# Exploring a minibinder for a Chloroflexota cupin

The target is a cupin from Chloroflexota: MPRGDEPLGEVATDVLFENDKVKIWNLIVNPGETSDWHMHGRDYVTIVVEGAGLKVEFDDGRVEDSPSSVGTYRYHGEHQIHRVHNDRETRYVNVLVELKES

The starting minibinder: EEEEEEEEEELEEELEEIKEVLPLIKFQLKGLKPFKKELEERIKNGENPRLNKKRLKKIDRAIETVEEVIEQKEEEVEELEEEIAQ

Modelled complex:
């Protein structure tokens, strides 16, 4: 299904905390699992808790490999519709903080 | 009697949930602080200073907020443990 027709899903798996300044999520992607299409409306940061990375698929069909290890930390300032796929043999888990604007 | 047992189970479940979440939030802080130092170094070296100063401001707020959340959650743990001990 081309991405243009379906509503976007949530950006991660579980909400851990939210207030007026941040929304903190746990993302869990099991081996072979693909997330819903989503778009982050805010800058966000991630730290990897488990796993070795994900494939990132963009709305235009481009796929990028995003390797990681436990403790890998990234700032994400680009806001494109994408989804993630875990093509590794182990579970991927991160903690994601959405940075709300002041 | 039965009501008291259910209330204590609910308190213990709430405590367990916080104990599961809190380490994850603390791990985020463990990444935020070195990243702040990395942004400061990039700015000092003239790497995209406008962008990185903007990001540093957001990271500073995130660190402050996450530290407050951790303190709040640790207080909740203490309150729950005290209430359960009653």
């Amino acid at each position: 299904m081309p991405r243009g027709d379906e509503p976007l899903g949530e950006v991660a798996t579980d909400v851990l905390f939210e207030n007026d300044k941040v929304k903190i999520w746990n993302l869990i992607v099991n081996p072979g699992e693909t997330s819903d299409w989503h778009m982050h409306g805010r800058d966000y940061v991630t730290i990897v808790v488990e796993g070795a990375g994900l494939k990132v698929e963009f709305d235009d069909g481009r796929v990028e490999d995003s390797p990681s290890s436990v403790g890998t930390y990234r700032y994400h300032g680009e806001h494109q519709i994408h989804r993630v796929h875990n093509d590794r043999e182990t579970r991927y888990v991160n903690v994601l903080v959405e940075l709300k604007e002041s | 009697e039965e009501e008291e047992e259910e209330e204590e189970e609910e308190l213990e479940e709430e405590l367990e949930e916080i104990k599961e979440v809190l380490p994850l939030i603390k791990f985020q802080l463990k990444g935020l602080k070195p990243f702040k130092k990395e942004l400061e170094e990039r700015i000092k070296n003239g790497e995209n200073p406008r962008l990185n100063k903007k990001r540093l401001k957001k990271i500073d707020r995130a660190i402050e907020t996450v530290e407050e959340v951790i303190e709040q959650k640790e207080e909740e743990v203490e309150e729950l443990e005290e209430e359960i001990a009653q």

All structures and all shifts in binding described here are computed predictions, and none has been checked by experiment.

## 1. What does V21->F + R55->K do?

Binder V21 rests on target L16, and binder R55 on target Y75. Predicted affinity falls, so the starting design stays. F21 reaches target L16 and F17, and K55 keeps Y75, but binder L24 loses L16. The larger ring may crowd its neighbor, though the lysine could also contribute.

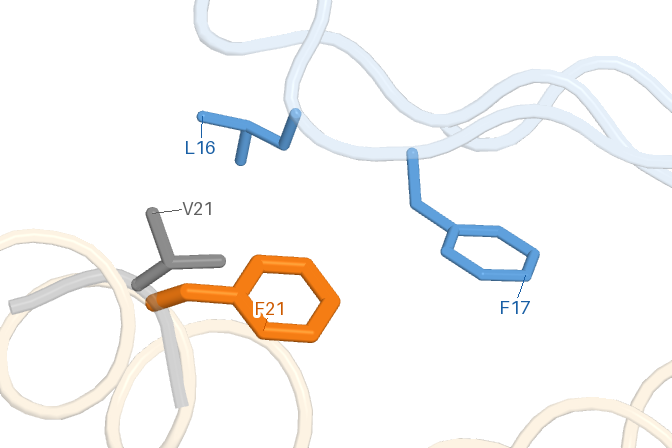
V21->F near target L16 and F17, with the old side chain gray, the new one orange and target residues blue. The close-ups each come from a single predicted structure, whose polar contacts are dashed; the text counts only contacts that most of the models share.

## 2. How does F35->K + R61->E fare?

Binder F35 lies against target Y73 and Y75, while binder R61 hydrogen-bonds to target S102. The pair ranks far worse and is dropped. The binder cannot be placed reliably, so its contacts are unknown. Lysine is plausibly a poor substitute for a nonpolar ring between tyrosines, and the charge reversal may add to the cost.

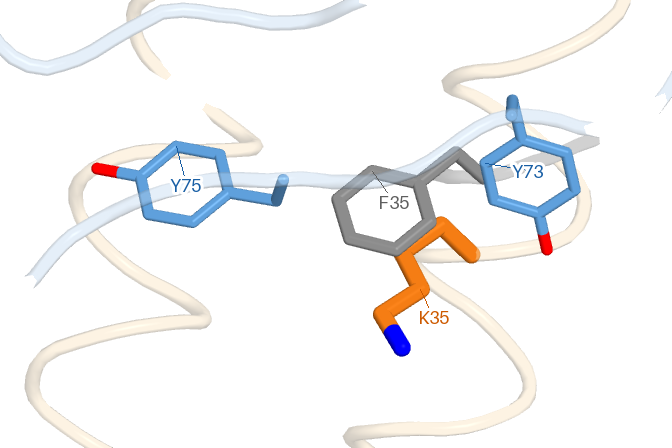
F35->K beside target Y73 and Y75.

## 3. What comes of G31->Y + T65->N?

Binder G31 grazes target I47 and Y73, and binder T65 touches target V22. The predicted loss is large, and neither replacement is kept. No dependable arrangement emerges. Tyrosine may not fit where glycine sat, or the more polar asparagine may suit V22 poorly.

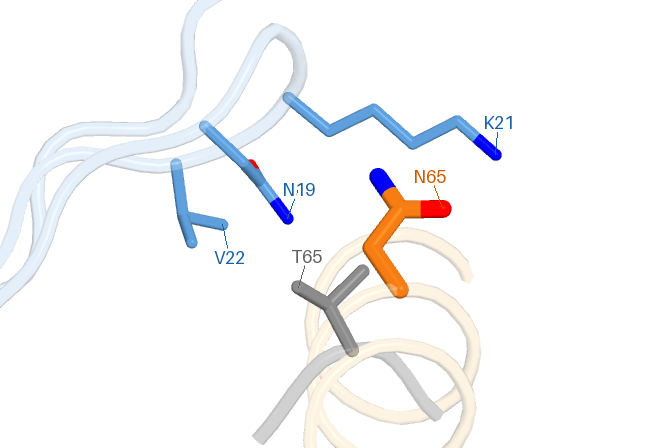
T65->N with target N19, K21 and V22.

## 4. What happens with F27->A + Q28->L?

Binder F27 covers target I47, V49 and G71. Binder Q28 hydrogen-bonds to the backbone of target V45 and V95 and touches I47, V95 and V97. Predicted affinity rises, making this the best design so far.

L28 gives up the hydrogen bonds and nestles among target I24, I47, V95 and V97, while A27 only skims the surface. Nearby, binder L32 shifts from target Y73 to V45, and binder P34 meets Y73. Leucine probably suits this nonpolar patch of strands, but the two replacements share the credit.

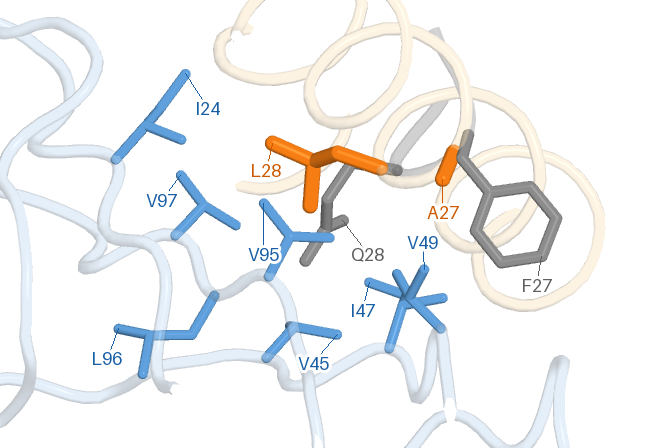
Q28->L + F27->A among target I24, V45, I47, V49, V95 and V97.

## 5. Where does R55->N + V69->I rank?

On the binder's second helix, R55 meets target Y75 and V69 meets target F17. The variant ranks far worse and is set aside. Both new residues keep the same partners, so the contacts do not explain the drop.

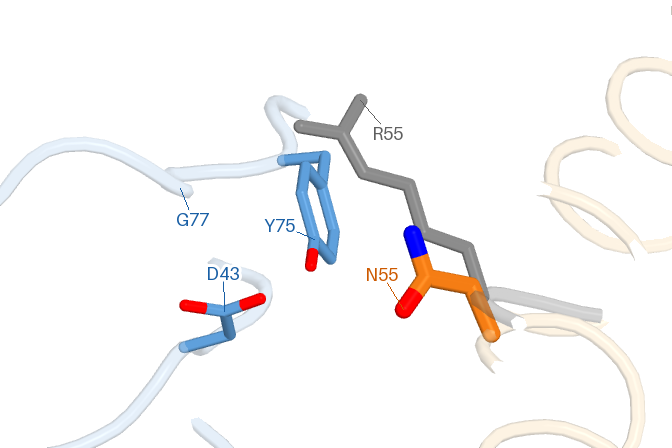
R55->N near target D43, Y75 and G77.

## 6. What is the effect of E1->N + F35->L?

Binder E1 has no lasting contact with the target, whereas binder F35 now touches target V45, Y73 and Y75. This step outperforms the best design so far in silico, and both replacements carry forward.

N1 remains unengaged, and L35 keeps the ring's partners. Binder E38 gains contact with target Y73, and binder K58 regains a salt bridge to target D43 that was lost in step 4. The smaller leucine may let its neighbors settle, although its effect is not isolated.

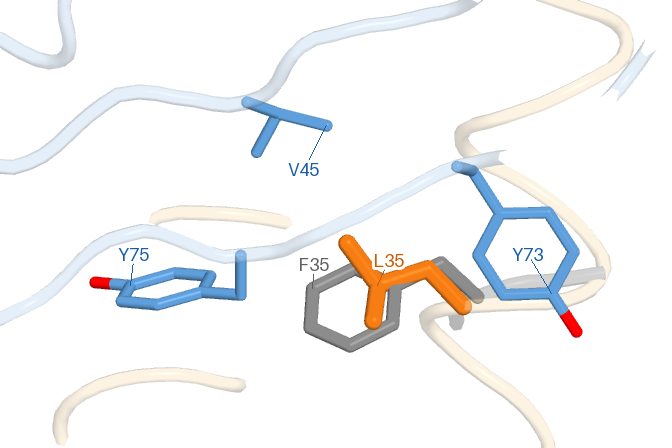
F35->L against target V45, Y73 and Y75.

## 7. How does I18->V + E82->V compare?

Neither binder I18 nor E82 touches the target consistently. Predicted affinity is essentially unchanged, and the step 6 design stays. The valines are also outside the interface, which probably explains the tie, even though binder I25 picks up target L16 and I24.

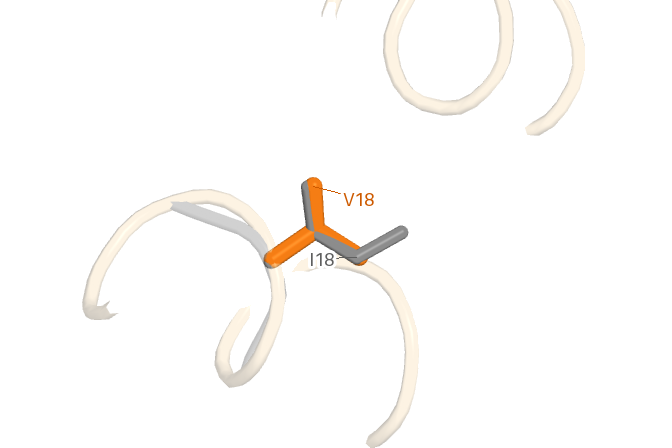
I18->V, with no target residue near enough to draw.

## 8. What follows from P34->N + E38->D?

Binder P34 and E38 both lean on target Y73, and E38 also hydrogen-bonds to it. The pair is predicted to be tolerated, but brings no gain and is not adopted. N34 and D38 preserve those interactions, suggesting that a shorter acid can serve the tyrosine equally well.

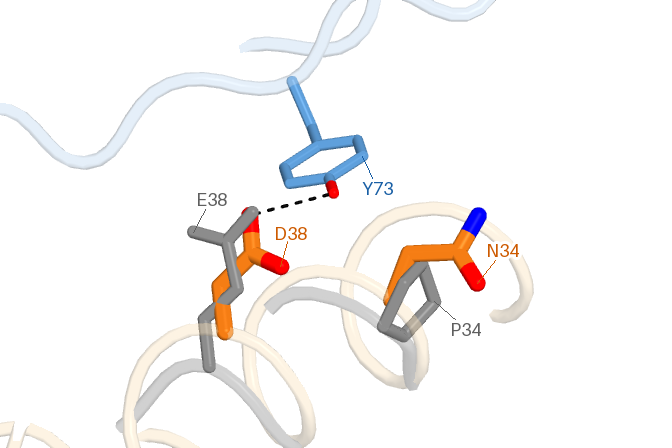
E38->D + P34->N around target Y73.

## 9. What does V21->A + L24->Q bring?

Binder V21 touches target L16, and binder L24 spans target L16, N26 and V49. The variant ranks about level with the best design so far, which stays. A21 hardly reaches L16, while Q24 touches target L16 and V95 and hydrogen-bonds to N26. That polar partner may help accommodate glutamine here.

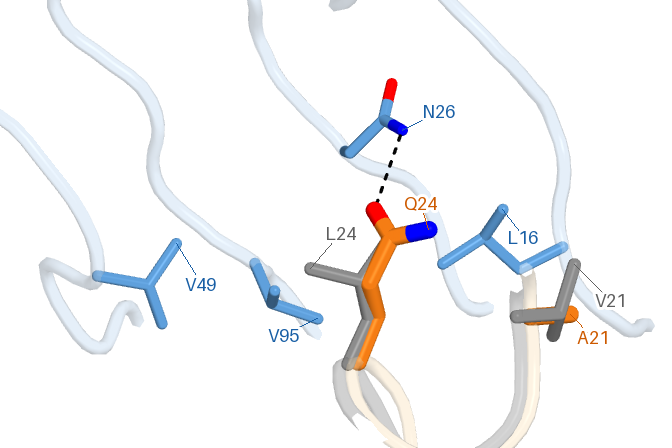
L24->Q + V21->A with target L16, N26, V49 and V95.

## 10. How does L32->F + I59->A turn out?

Binder L32 sits against target V45, and binder I59 against target Y75. Predicted affinity falls sharply, and the pair is discarded. The modelled complex is too uncertain to show contacts. Phenylalanine could overfill one site, alanine could leave a hollow at the other, or both.

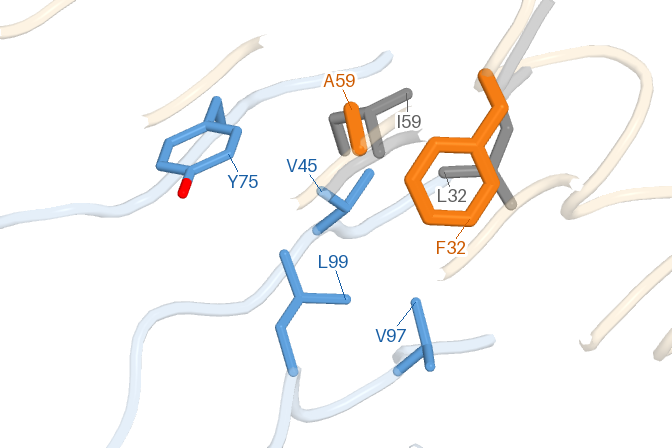
L32->F + I59->A near target V45, Y75, V97 and L99.

## 11. What about L24->G + L35->R?

Binder L24 contacts target L16, N26 and V49, and binder L35 contacts target V45, Y73 and Y75. The combination is predicted to be severely damaging and goes no further. It yields no trustworthy binding geometry. Glycine removes packing and can loosen a helix, while arginine echoes step 2, hinting that position 35 takes a positive charge poorly.

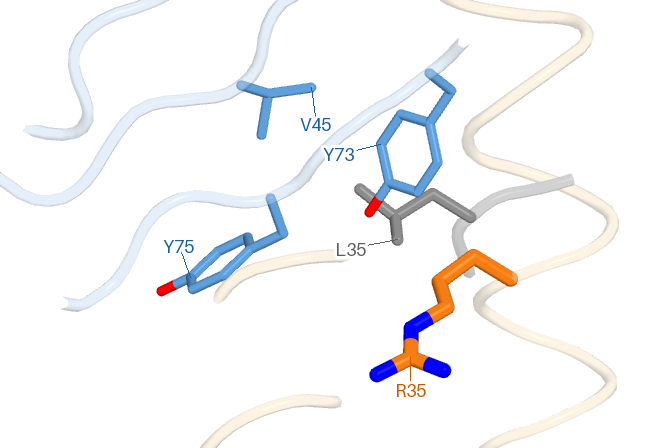
L35->R beside target V45, Y73 and Y75.

## 12. What changes with A27->E + G31->A?

Binder A27 brushes target I47, V49 and V95, and binder G31 brushes target I47 and Y73. There is no clear predicted gain or loss, so neither replacement is retained. E27 touches V49, which binder L24 releases, and A31 fits against I47 and Y73. Position 31 seems to have room for a methyl group, though perhaps not for the tyrosine of step 3.

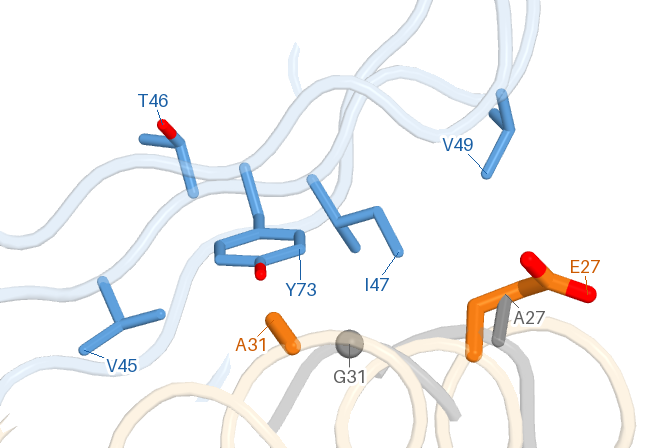
G31->A + A27->E with target V45, T46, I47, V49 and Y73.

## 13. How does L24->M + I59->V perform?

Binder L24 lies across target L16, N26 and V49, while binder I59 meets target Y75. In silico the result is a tie, leaving the best design so far in place. M24 adds target V95, and V59 still reaches Y75. Binder E38 and K58 lose packing against target Y73 and L99 respectively, possibly offsetting the addition.

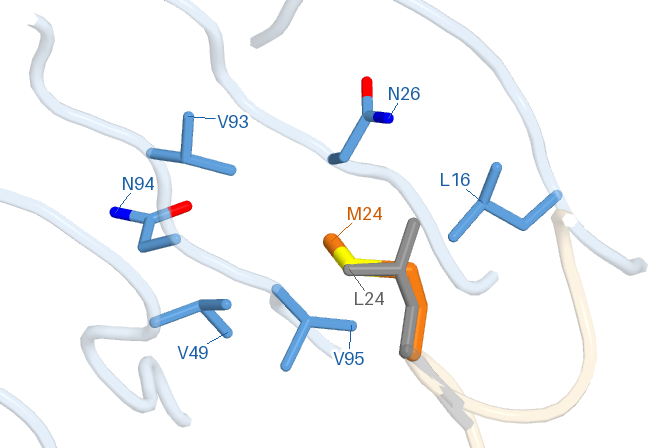
L24->M near target L16, N26, V49, V93 and V95.

## 14. Where does L24->Y + A27->F lead?

Binder L24 touches target L16, N26 and V49, and binder A27 has only faint contact with target I47, V49 and V95. Predicted affinity holds steady, and the rings are not adopted. Y24 extends to target V93 and V95, and F27 presses on the residues alanine skimmed. Restoring F27 without evident cost hints that L28 mattered more in step 4, although Y24 complicates the comparison.

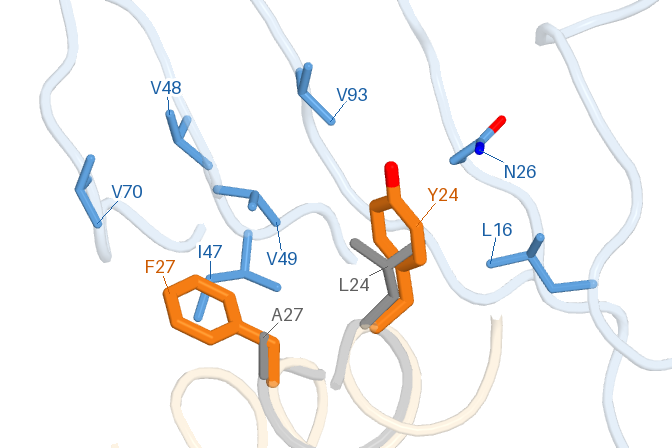
L24->Y + A27->F among target L16, N26, I47, V49 and V93.

## 15. What results from L35->F + R55->T?

Binder L35 sits among target V45, Y73 and Y75, and binder R55 also touches Y75. The variant ranks about the same and is not kept. Both new residues retain those partners, while binder I59 moves from target Y75 to L99. The tie cautions against assuming from step 6 that leucine is always preferred at position 35.

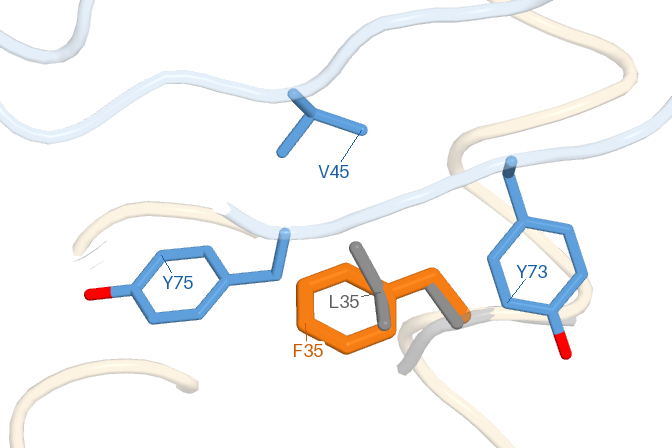
L35->F against target V45, Y73 and Y75.

## 16. How does the design respond to L24->F + L35->I?

Binder L24 meets target L16, N26 and V49, and binder L35 meets target V45, Y73 and Y75. These replacements are predicted to be tolerated, without displacing the best design so far. F24 trades N26 for target V93 and V95, and I35 keeps leucine's partners. Both sites appear to accept several nonpolar shapes.

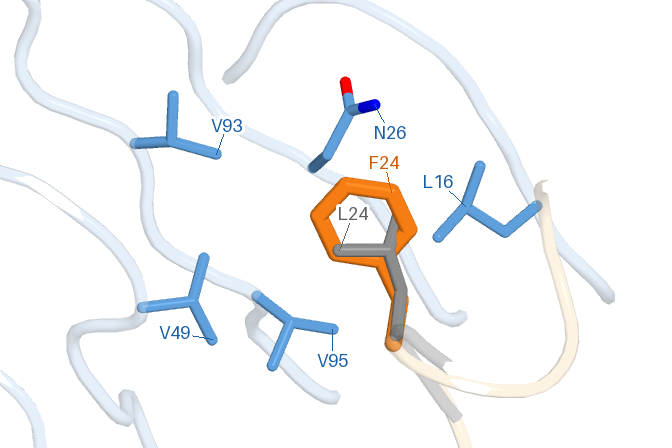
L24->F with target L16, N26, V49, V93 and V95.

## 17. What is the outcome of R55->A + R61->S?

Binder R55 rests on target Y75, while binder R61 now only grazes target S102. Predicted affinity stays about level, and the pair is not carried forward. A55 still touches Y75, and S61 lightly brushes target K21. Neither arginine seems essential, which shifts suspicion toward V21->F in step 1, F35->K in step 2 and V69->I in step 5, without proving any of them responsible.

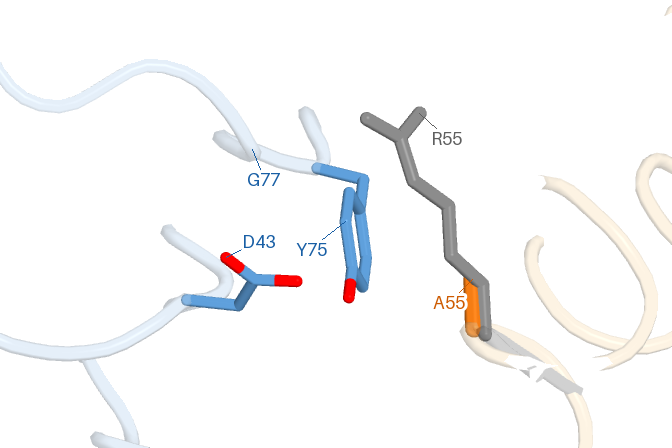
R55->A near target D43, Y75 and G77.

## What does this target want from a binder?

The best design overall comes from step 6 and carries E1->N + F27->A + Q28->L + F35->L: NEEEEEEEEELEEELEEIKEVLPLIKALLKGLKPLKKELEERIKNGENPRLNKKRLKKIDRAIETVEEVIEQKEEEVEELEEEIAQ

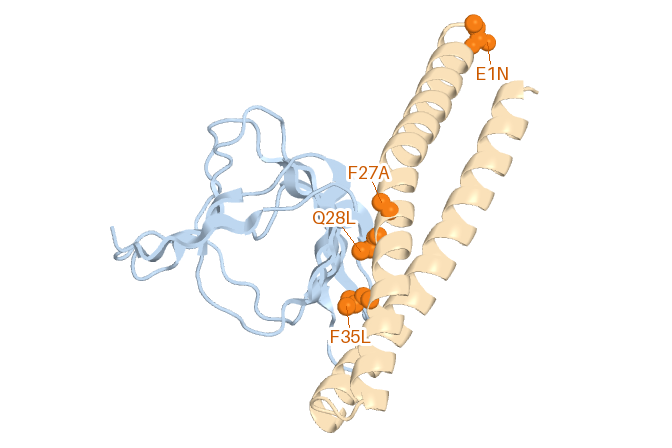
The final complex, with the target pale blue, the binder pale orange and side chains that differ from the start as orange spheres.

The predictions favor a nonpolar helix face laid across the target's strands. At its center, binder L28 covers target I24, I47, V95 and V97, and binder L32 meets target V45. Binder position 35 suits leucine, isoleucine or phenylalanine beside target Y73 and Y75, and position 59 suits isoleucine or valine. Binder V21 and V69 extend this face to target L16 and F17. At the rim, binder E38 hydrogen-bonds to target Y73, as aspartate also can, and binder K58, never itself varied, forms salt bridges with target D43 and E101.

Binder positions 24, 27 and 55 accept varied side chains, and extra contacts from 24 and 27 bring no predicted gain. The predictions disfavor designs with a positive charge at 35, an aromatic ring at 21, 31 or 32, alanine at 59 or isoleucine at 69. Each appeared alongside another replacement, so these warnings are inferences, and their companions, such as glycine at 24 and asparagine at 65, also deserve caution.